# Substitutions in a minibinder against a phage repressor

Target, phage repressor: MSKASFVASLLTQGQMIEKYKEAGNSMLPILKSNQPVTLEPVTDESDLKINDIVFCKVKGNYYTHLISGVRNKNGHTEYQISNNHKYVNGWIKKKNIFGRVVKIW

Starting minibinder: MSKEKKLLEEVAKRAKEILDNKDKLSEEEKEKKLEEIFDFIESQGELGKKVFNKLVSEFVKNGYEGKEDNPEVFLMEYLLQDVFGMKFVKKKQ

In silico complex, binder last:
């Protein structure tokens, strides 16, 4: 359990979170290290698109990264998650996307 | 006092230690100590899972108005808001 998993659980319950911060340079120049963002919960009704910045889990790790691809496979939509330097974290389903950045402070 | 309540009180004590020292700790040290609280909760196995779930449900259910009934939960919420700057905005629809 971690701060990130706690935040993911709050978002899953519908809690919007303002001024969430995450350390790291993987999203430069879009997000600076510890740049405050507002995370809006992602629901089944959310229409996620390429270039949305999402708070998500890929292979056990939490990221605030870009949707860089969308595919449909056997009736299931999958989302490619990448940092802002062309490194691909992987493909995930919507259930592993908890929040969408709707404001950068 | 139940084991769950005792664990929640220990979590609150650790949160209070960060709050009491917020001006003496660097941002990196504060973040590390917060992660240590969650690591501690995880180390408690199933009891830790119950405490984690209670924190989540109480954060979602009753912002400021629940503080008298759940002082340990309130202290954790206050830590995240006052020290870490997060705001928990209720979405009613």
């Amino acid at each position: 359990m971690s701060k990130a998993s706690f935040v993911a659980s709050l978002l899953t319950q519908g809690q919007m979170i303002e001024k969430y911060k995450e350390a790291g340079n993987s999203m430069l120049p879009i997000l600076k290290s510890n740049q405050p963002v507002t995370l809006e919960p992602v629901t089944d009704e959310s229409d996620l698109k390429i270039n949305d910045i999402v708070f998500c889990k890929v292979k056990g790790n939490y990221y605030t990264h870009l949707i860089s691809g969308v595919r449909n496979k056997n009736g299931h939509t999958e989302y490619q998650i990448s940092n802002n330097h062309k490194y691909v974290n992987g493909w995930i389903k919507k259930k592993n996307i908890f929040g969408r950045v709707v404001k950068i402070w | 006092m139940s084991k769950e309540k005792k664990l929640l009180e220990e979590v609150a004590k650790r949160a209070k230690e960060i709050l009491d020292n917020k001006d003496k700790l660097s941002e990196e040290e504060k973040e590390k100590k917060l992660e240590e609280i969650f690591d501690f909760i995880e180390s408690q196995g199933e009891l830790g899972k119950k405490v984690f779930n209670k924190l989540v449900s109480e954060f979602v259910k009753n912002g400021y108005e629940g503080k008298e009934d759940n002082p340990e939960v309130f202290l954790m919420e206050y830590l995240l808001q006052d020290v870490f700057g997060m705001k928990f905005v209720k979405k009613k629809q």

All structures and binding outcomes here are computed predictions, and none is measured.

## Binder helices 2 and 3

The first mutant combines Glu42Gln in helix 2 with Leu55Asn in helix 3. In the starting design, Glu42 lies against target Met1 and hydrogen-bonds to its backbone, while Leu55 rests on target Phe6. According to the model, the pair likely diminishes binding greatly. The binder can no longer be placed reliably on the target, and the starting sequence remains the working design. Either the loss of a charge near the target's N-terminus or a polar amide beside an aromatic ring could be responsible.

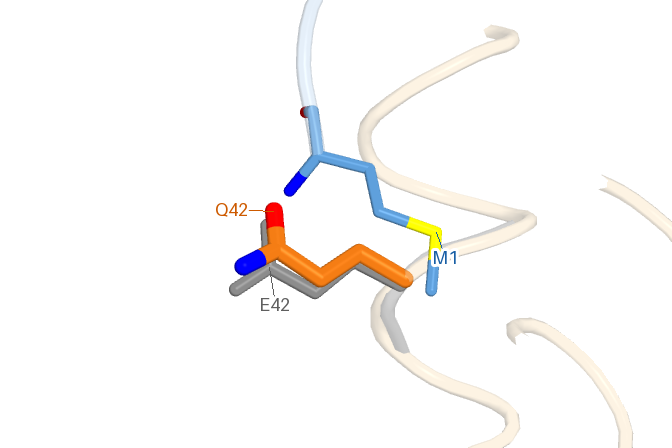
Glu42Gln near target Met1, overlaid on the earlier pose, with the old side chain in gray, the new one in orange and the target in blue. These views use one predicted model apiece and draw its polar contacts as dashes; the text counts only contacts that most of the models share.

Next come Glu35Tyr and Val60Gln. Binder Glu35 hydrogen-bonds to the backbone of target Lys3, and Val60 touches target Gln13. This mutant is predicted to bind the target much worse. It yields no dependable complex and is dropped. Tyrosine replaces a carboxylate with a bulky ring, and glutamine is longer and more polar than valine, but their effects cannot be separated.

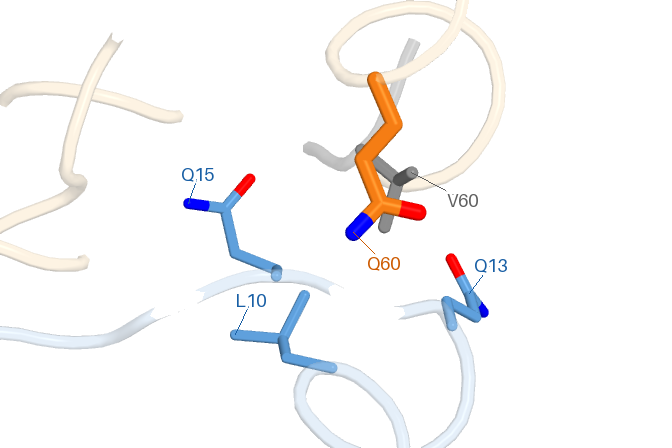
Val60Gln with target Leu10, Gln13 and Gln15.

Val56Ala and Gly63Val both lie in helix 3. Val56 contacts target Phe6 and Ser9, whereas Gly63 has no lasting partner on the target. With both in place, the binder is predicted to outbind the working design, and the pair is carried forward. Ala56 keeps Phe6 but gives up Ser9, and Val63 reaches target Gln15. Elsewhere, binder Tyr64 gains a hydrogen bond to the backbone of target Gly14, binder Met86 meets target Val7, and binder Phe88 loses a backbone hydrogen bond to Gln15. Less bulk at one point and more at another may seat the helix better, although neither substitution can be credited alone.

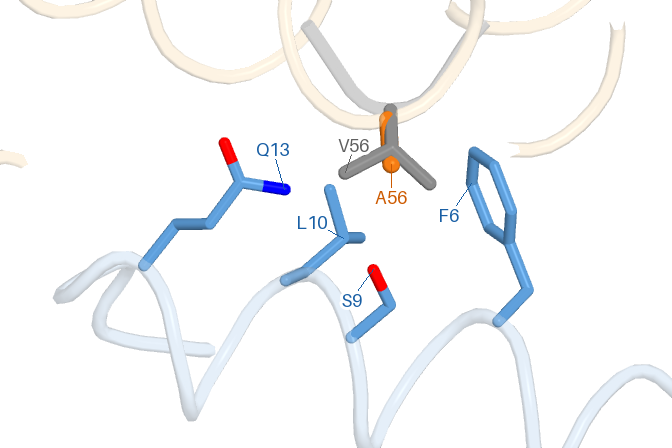
Val56Ala with target Phe6, Ser9, Leu10 and Gln13.

Val60Leu lengthens a side chain that now touches both Leu10 and Gln13 of the target. The model indicates that it likely weakens binding severely. No trustworthy arrangement emerges, so valine stays. Because leucine is also hydrophobic, the likelier problem is shape: the site may have room only for a compact side chain, which would also count against the earlier glutamine.

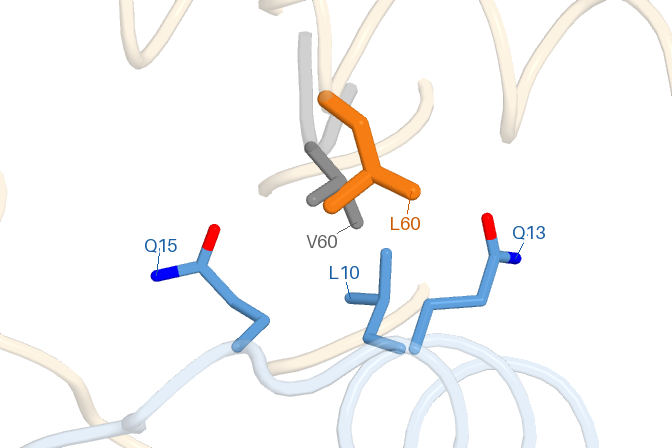
Val60Leu overlaid on the earlier pose, with target Leu10, Gln13 and Gln15.

Asn62Gly removes a helix 3 side chain that makes no persistent contact with the target. This mutant is expected to bind about the same, and it is not adopted. Glycine makes no regular contact either, suggesting that the position contributes little to recognition.

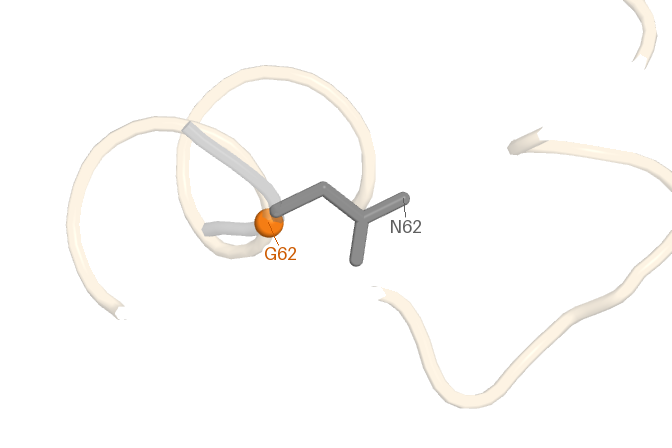
Asn62Gly, with no target residue near enough to be drawn.

## The binder strand and helix 2

Val89Glu alters the binder's strand. Val89 pairs backbone to backbone with target Met16, makes a backbone hydrogen bond to target Gln15, and lies against Met16 and target Glu18. With glutamate in place, the binder is predicted to fall far short of the working design. Its position on the target becomes uncertain, and the substitution is rejected. A carboxylate beside Glu18 may be repelled, and glutamate is less inclined than valine to form a strand.

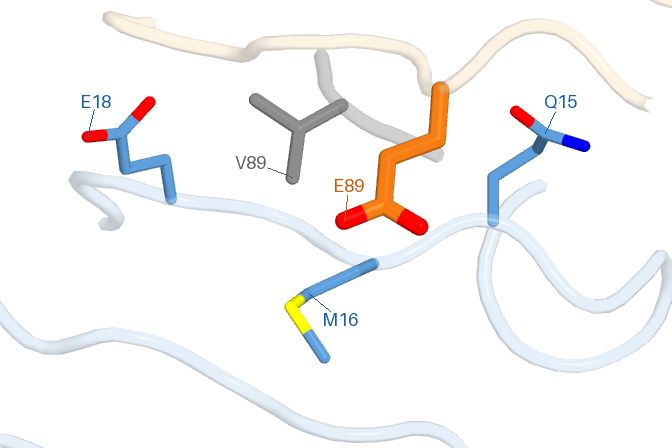
Val89Glu with target Gln15, Met16 and Glu18.

Phe38Thr replaces a helix 2 ring that spans target Met1, Ser2, Lys3 and Phe6. By the model's account, this likely reduces binding sharply. No well-defined complex is found, and phenylalanine is retained. Threonine is probably too small and too polar to cover the same stretch of the target.

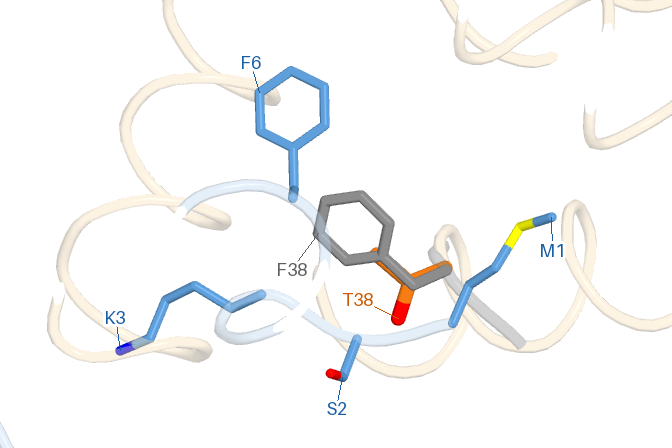
Phe38Thr overlaid on the earlier pose, with target Met1, Ser2, Lys3 and Phe6.

The next mutant carries Glu35Leu, Phe38Glu, Gly48Ala and Val89Ile. In the working design, Glu35 has no stable target contact, Phe38 covers the target's N-terminal segment, Gly48 grazes target Met1, and Val89 engages target Gln15, Met16 and Glu18. The prediction for this combination is much poorer binding. It cannot be positioned with confidence and is discarded. Loss of the ring at binder position 38 is a reasonable suspect, given Phe38Thr, but the other substitutions may contribute.

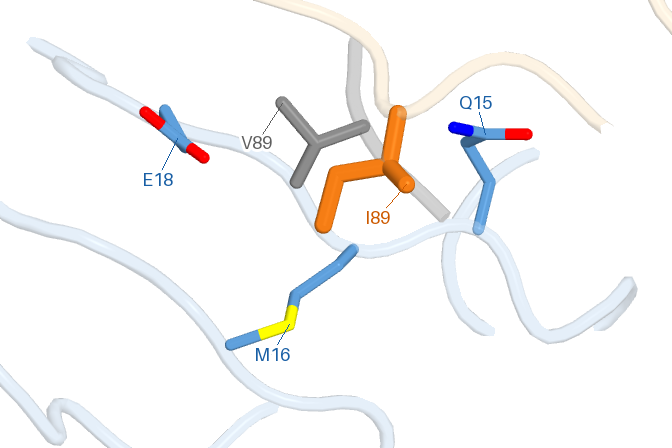
Val89Ile with target Gln15, Met16 and Glu18.

## Around target Met1 and Phe6

Glu42Leu changes only the binder glutamate that touches target Met1 and hydrogen-bonds to its backbone. With leucine there, the modelled binder underperforms the working design by a wide margin. It has no settled placement, and Glu42 is kept. A leucine side chain cannot hydrogen-bond, and, like the earlier glutamine, it lacks a negative charge. The carboxylate may therefore matter, perhaps through attraction to the target's terminal amino group.

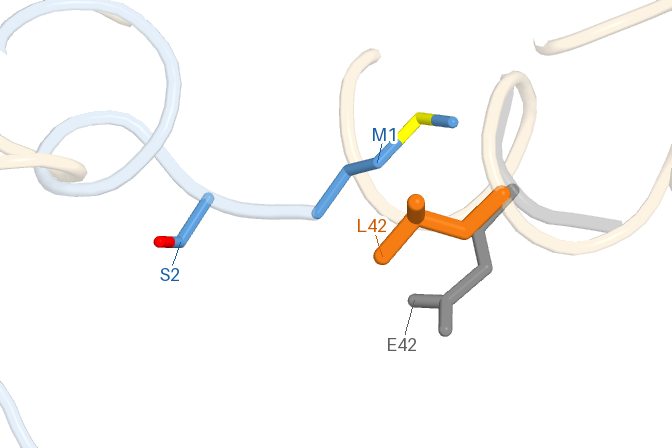
Glu42Leu overlaid on the earlier pose, with target Met1 and Ser2.

Leu55Lys exchanges a helix 3 residue that rests on target Phe6. The calculation suggests that it greatly diminishes binding. No reliable complex results, so leucine remains. Both lysine and the earlier asparagine bring a polar group to a nonpolar site, which could disturb the contact with Phe6 or the binder's own core.

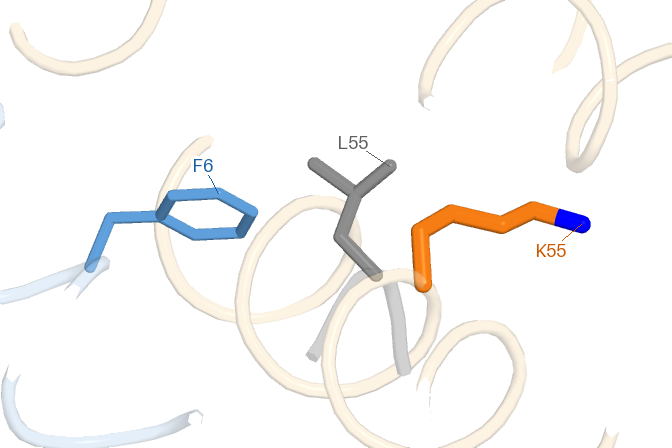
Leu55Lys with target Phe6.

Phe38Glu now appears alone, replacing the ring that lies across target Met1, Ser2, Lys3 and Phe6. This mutant is predicted to bind far worse. Its docking is unresolved, and it is set aside. The substitution is enough to account for the earlier combined mutant's result, though it does not clear the others. Any attraction to target Lys3 apparently cannot make up for the lost aromatic surface.

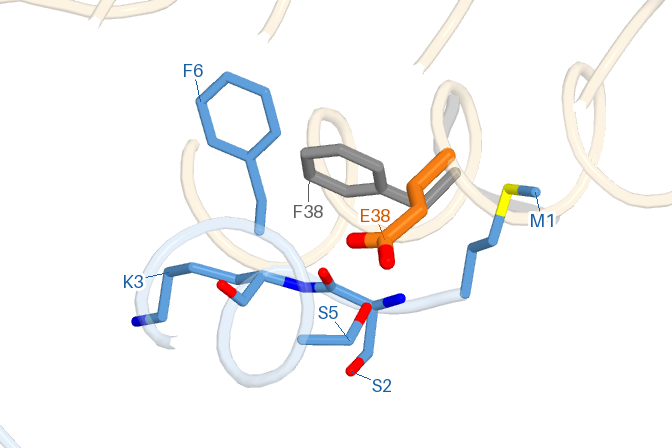
Phe38Glu overlaid on the earlier pose, with target Met1, Ser2, Lys3, Ser5 and Phe6.

Ile41Met changes a helix 2 side chain that sits against target Met1. With methionine in place, the binder is expected to outbind the working design, and the substitution is carried forward. Met41 only brushes Met1, so the contacts do not explain the gain. One possibility is that a flexible, unbranched chain lets neighbouring residues settle more comfortably.

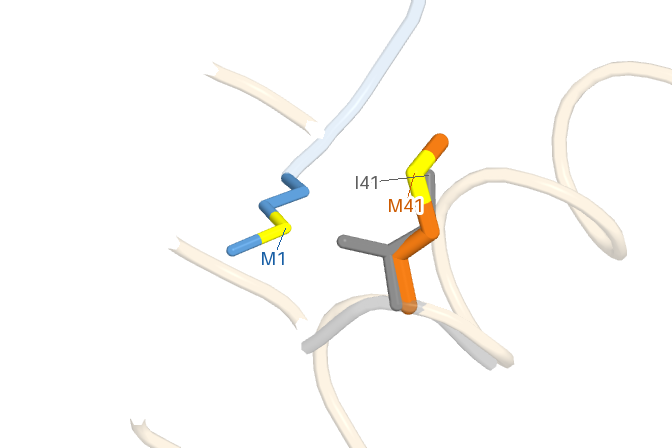
Ile41Met with target Met1.

## The strand pairing and the binder helices

Phe52Trp, Ala56Val, Tyr64Asn and Val89Thr are introduced together. Phe52 touches target Met1, Ser5 and Phe6, and Ala56 also touches Phe6. Tyr64 hydrogen-bonds to the backbone of target Gly14, and Val89 pairs with target Met16 while contacting Gln15 and Glu18. According to the model, the set likely weakens binding substantially, and it is not kept.

Trp52 adds a hydrogen bond to target Ser9, which Val56 also touches. Asn64 hydrogen-bonds to target Gln15 in place of Gly14, and Thr89 hydrogen-bonds to target Glu18 but loses the backbone pairing with Met16. Binder Lys91 picks up target Gln13 and Gly14, while binder Lys49 leaves target Met1 and binder Met86 leaves target Ile17. The new polar contacts seem not to offset the loss of strand pairing and packing, although no single cause is isolated.

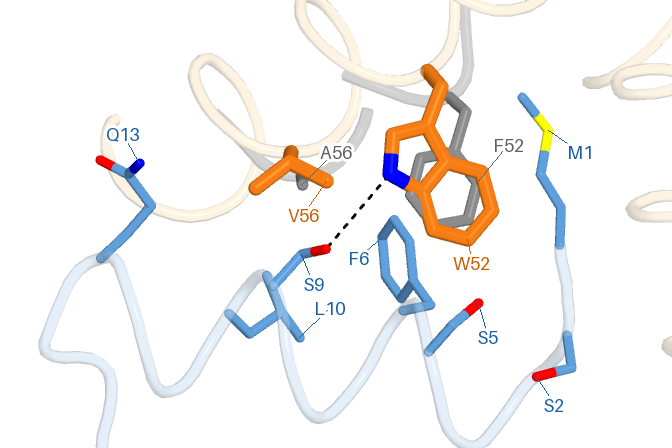
Phe52Trp and Ala56Val with target residues including Met1, Ser5, Phe6 and Ser9.

Phe84Ile affects a helix 4 residue with no sustained target contact. For this mutant, predicted binding is about the same, and the working design is unchanged. Isoleucine likewise stays out of the interface, so either hydrophobic residue probably serves here.

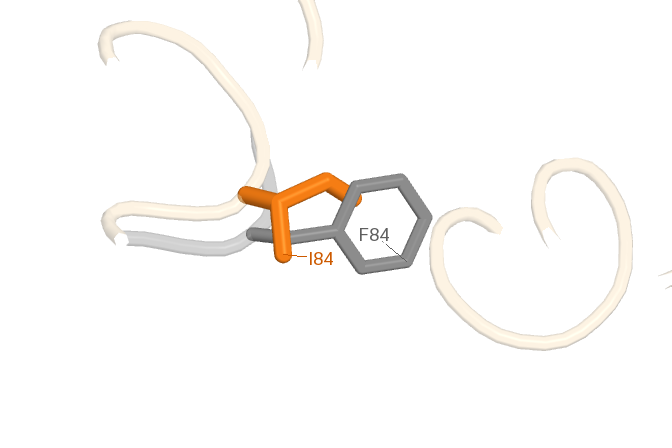
Phe84Ile, with no target residue close enough to show.

Asp39Glu is paired with Phe88Tyr. Asp39 in helix 2 skims target Met1, while Phe88 in the strand nestles against target Leu10, Gln15 and Ile17. With these substitutions, the binder is computed to lag far behind the working design, and both are dropped. Glu39 holds no steady contact, and Tyr88 retains only Gln15. Binder Val60 gains contact with Gln15, but binder Leu34 loses target Lys3, and binder Phe38 and Lys49 lose Met1. The added hydroxyl may be poorly tolerated near Leu10 and Ile17, shifting the binder, although Glu39 could also play a part.

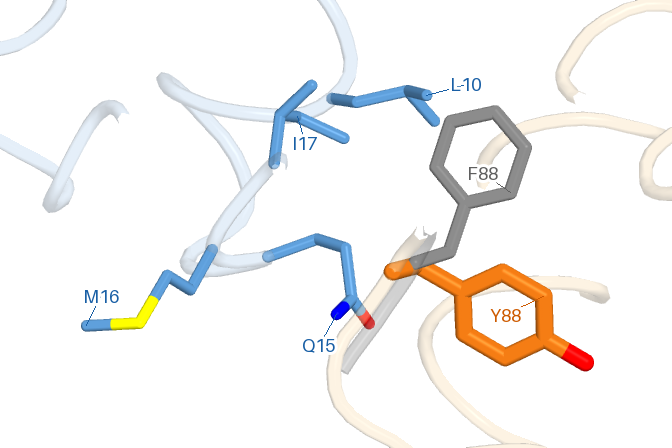
Phe88Tyr with target Leu10, Gln15, Met16 and Ile17.

Val60Gln and Val89Ile are now combined. Val60 contacts target Leu10 and Gln13, and Val89 lies along target Gln15, Met16 and Glu18. The model suggests that the pair diminishes binding, so both valines stay. Gln60 merely grazes Gln15. Ile89 keeps the Met16 backbone pairing and the Glu18 contact, but loses the hydrogen bond to Gln15 and the packing against Met16. Binder Phe59 gains a backbone hydrogen bond to Gln15, while binder Met86 and Phe88 part from target Val7 and Gln15, respectively. Either larger side chain may fit less snugly than valine.

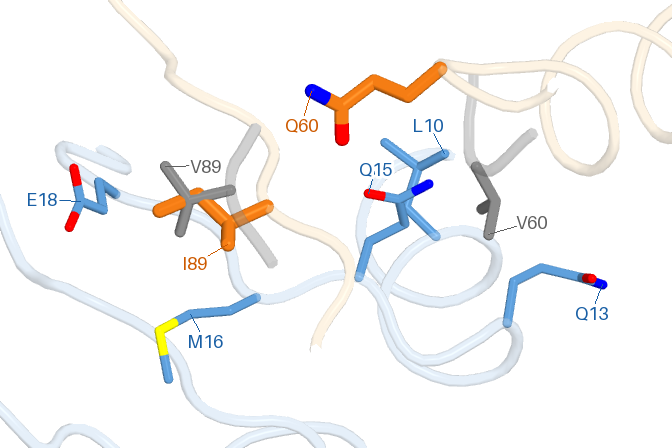
Val89Ile and Val60Gln with target Leu10, Gln13, Gln15, Met16 and Glu18.

## The target's N-terminus and first helix

Phe38Thr returns alongside Lys49Asp. Phe38 covers target Met1, Ser2, Lys3 and Phe6, and Lys49 in helix 3 leans on Met1. This mutant is expected to bind much worse. No credible placement is obtained, and it is rejected. Since Phe38Thr alone has a similar result, little can be inferred about the aspartate.

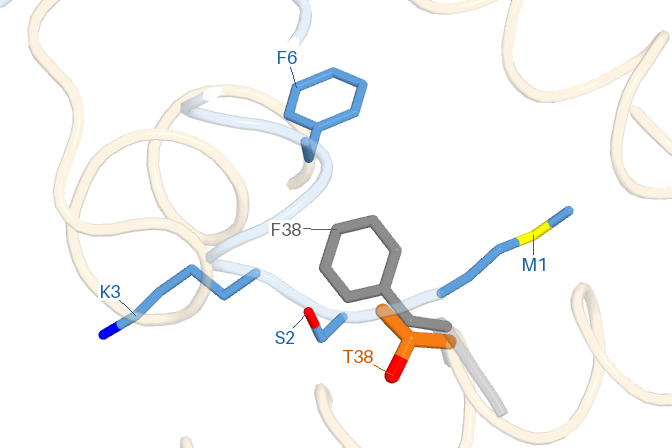
Phe38Thr superimposed on the earlier pose, beside target Met1, Ser2, Lys3 and Phe6.

Another mutant brings together Asp39Ser, Lys49Gln, Phe59Ile and Phe74Gln. Asp39 lightly touches target Met1, Lys49 rests against it, Phe59 contacts target Phe6 and Leu10, and Phe74 in helix 4 has no regular target partner. With this set in place, the binder is predicted to outbind the working design, and all four are kept. Each new residue has essentially the contacts of the one it replaces, so the gain has no evident explanation at the interface and cannot be assigned to one substitution. Ile59 does suggest that an aliphatic side chain can stand in for a ring against Phe6 and Leu10.

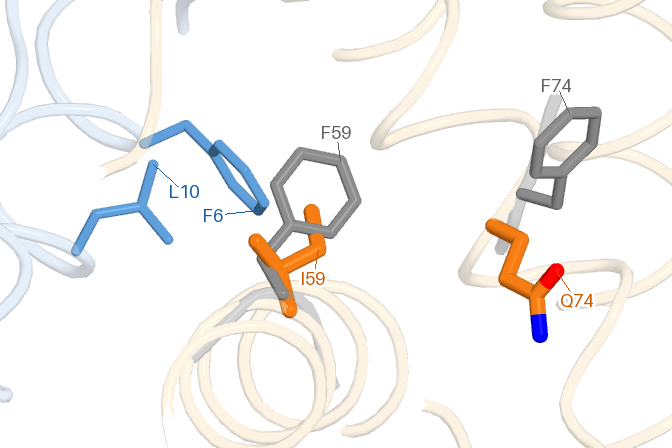
Phe59Ile and Phe74Gln, with target Phe6 and Leu10.

## The whole interface

The best design overall carries Asp39Ser, Ile41Met, Lys49Gln, Val56Ala, Phe59Ile, Gly63Val and Phe74Gln. It is predicted to bind far better than the starting design, and its interface is modelled with confidence.

Final sequence: MSKEKKLLEEVAKRAKEILDNKDKLSEEEKEKKLEEIFSFMESQGELGQKVFNKLASEIVKNVYEGKEDNPEVQLMEYLLQDVFGMKFVKKKQ

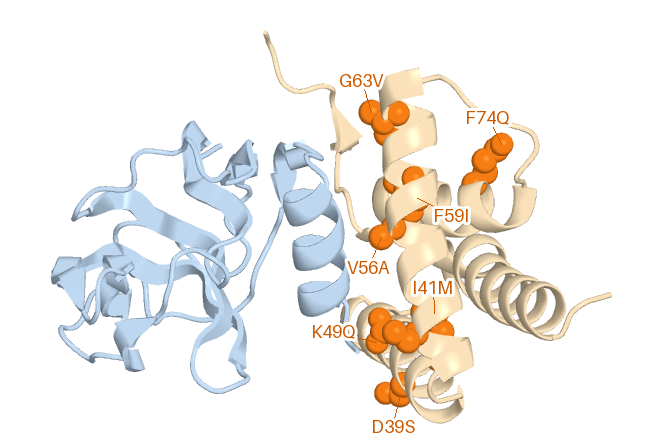
The final complex, with the target in pale blue, the binder in pale orange and the side chains that differ from the start as orange spheres.

The predictions favor a hydrophobic cradle around target Phe6 and Leu10, formed by binder Phe38, Phe52, Leu55, Ala56, Ile59, Val60, Leu80 and Phe88. Single substitutions most clearly support an aromatic ring at 38, a nonpolar side chain at 55 and a compact valine at 60. At the edge, they favor glutamate at 42 against the backbone of target Met1. Binder Glu31 forms a salt bridge with target Lys3, although its importance is untested, and methionine is preferred to isoleucine at binder position 41.

Along the target's strand, the favored designs pair the backbones of binder Lys87 and Val89 with target Glu18 and Met16, respectively. Binder Val63 and Tyr64 cover the adjoining target loop at Gly14 and Gln15, with the evidence for Val63 tied to Ala56.

The predictions argue against small or charged residues at binder position 38, loss of the carboxylate at 42, polar residues at 55, longer side chains at 60 and an acid at 89. Combined mutants also caution against tyrosine at 88 and against trading strand pairing and nonpolar packing for extra side-chain hydrogen bonds.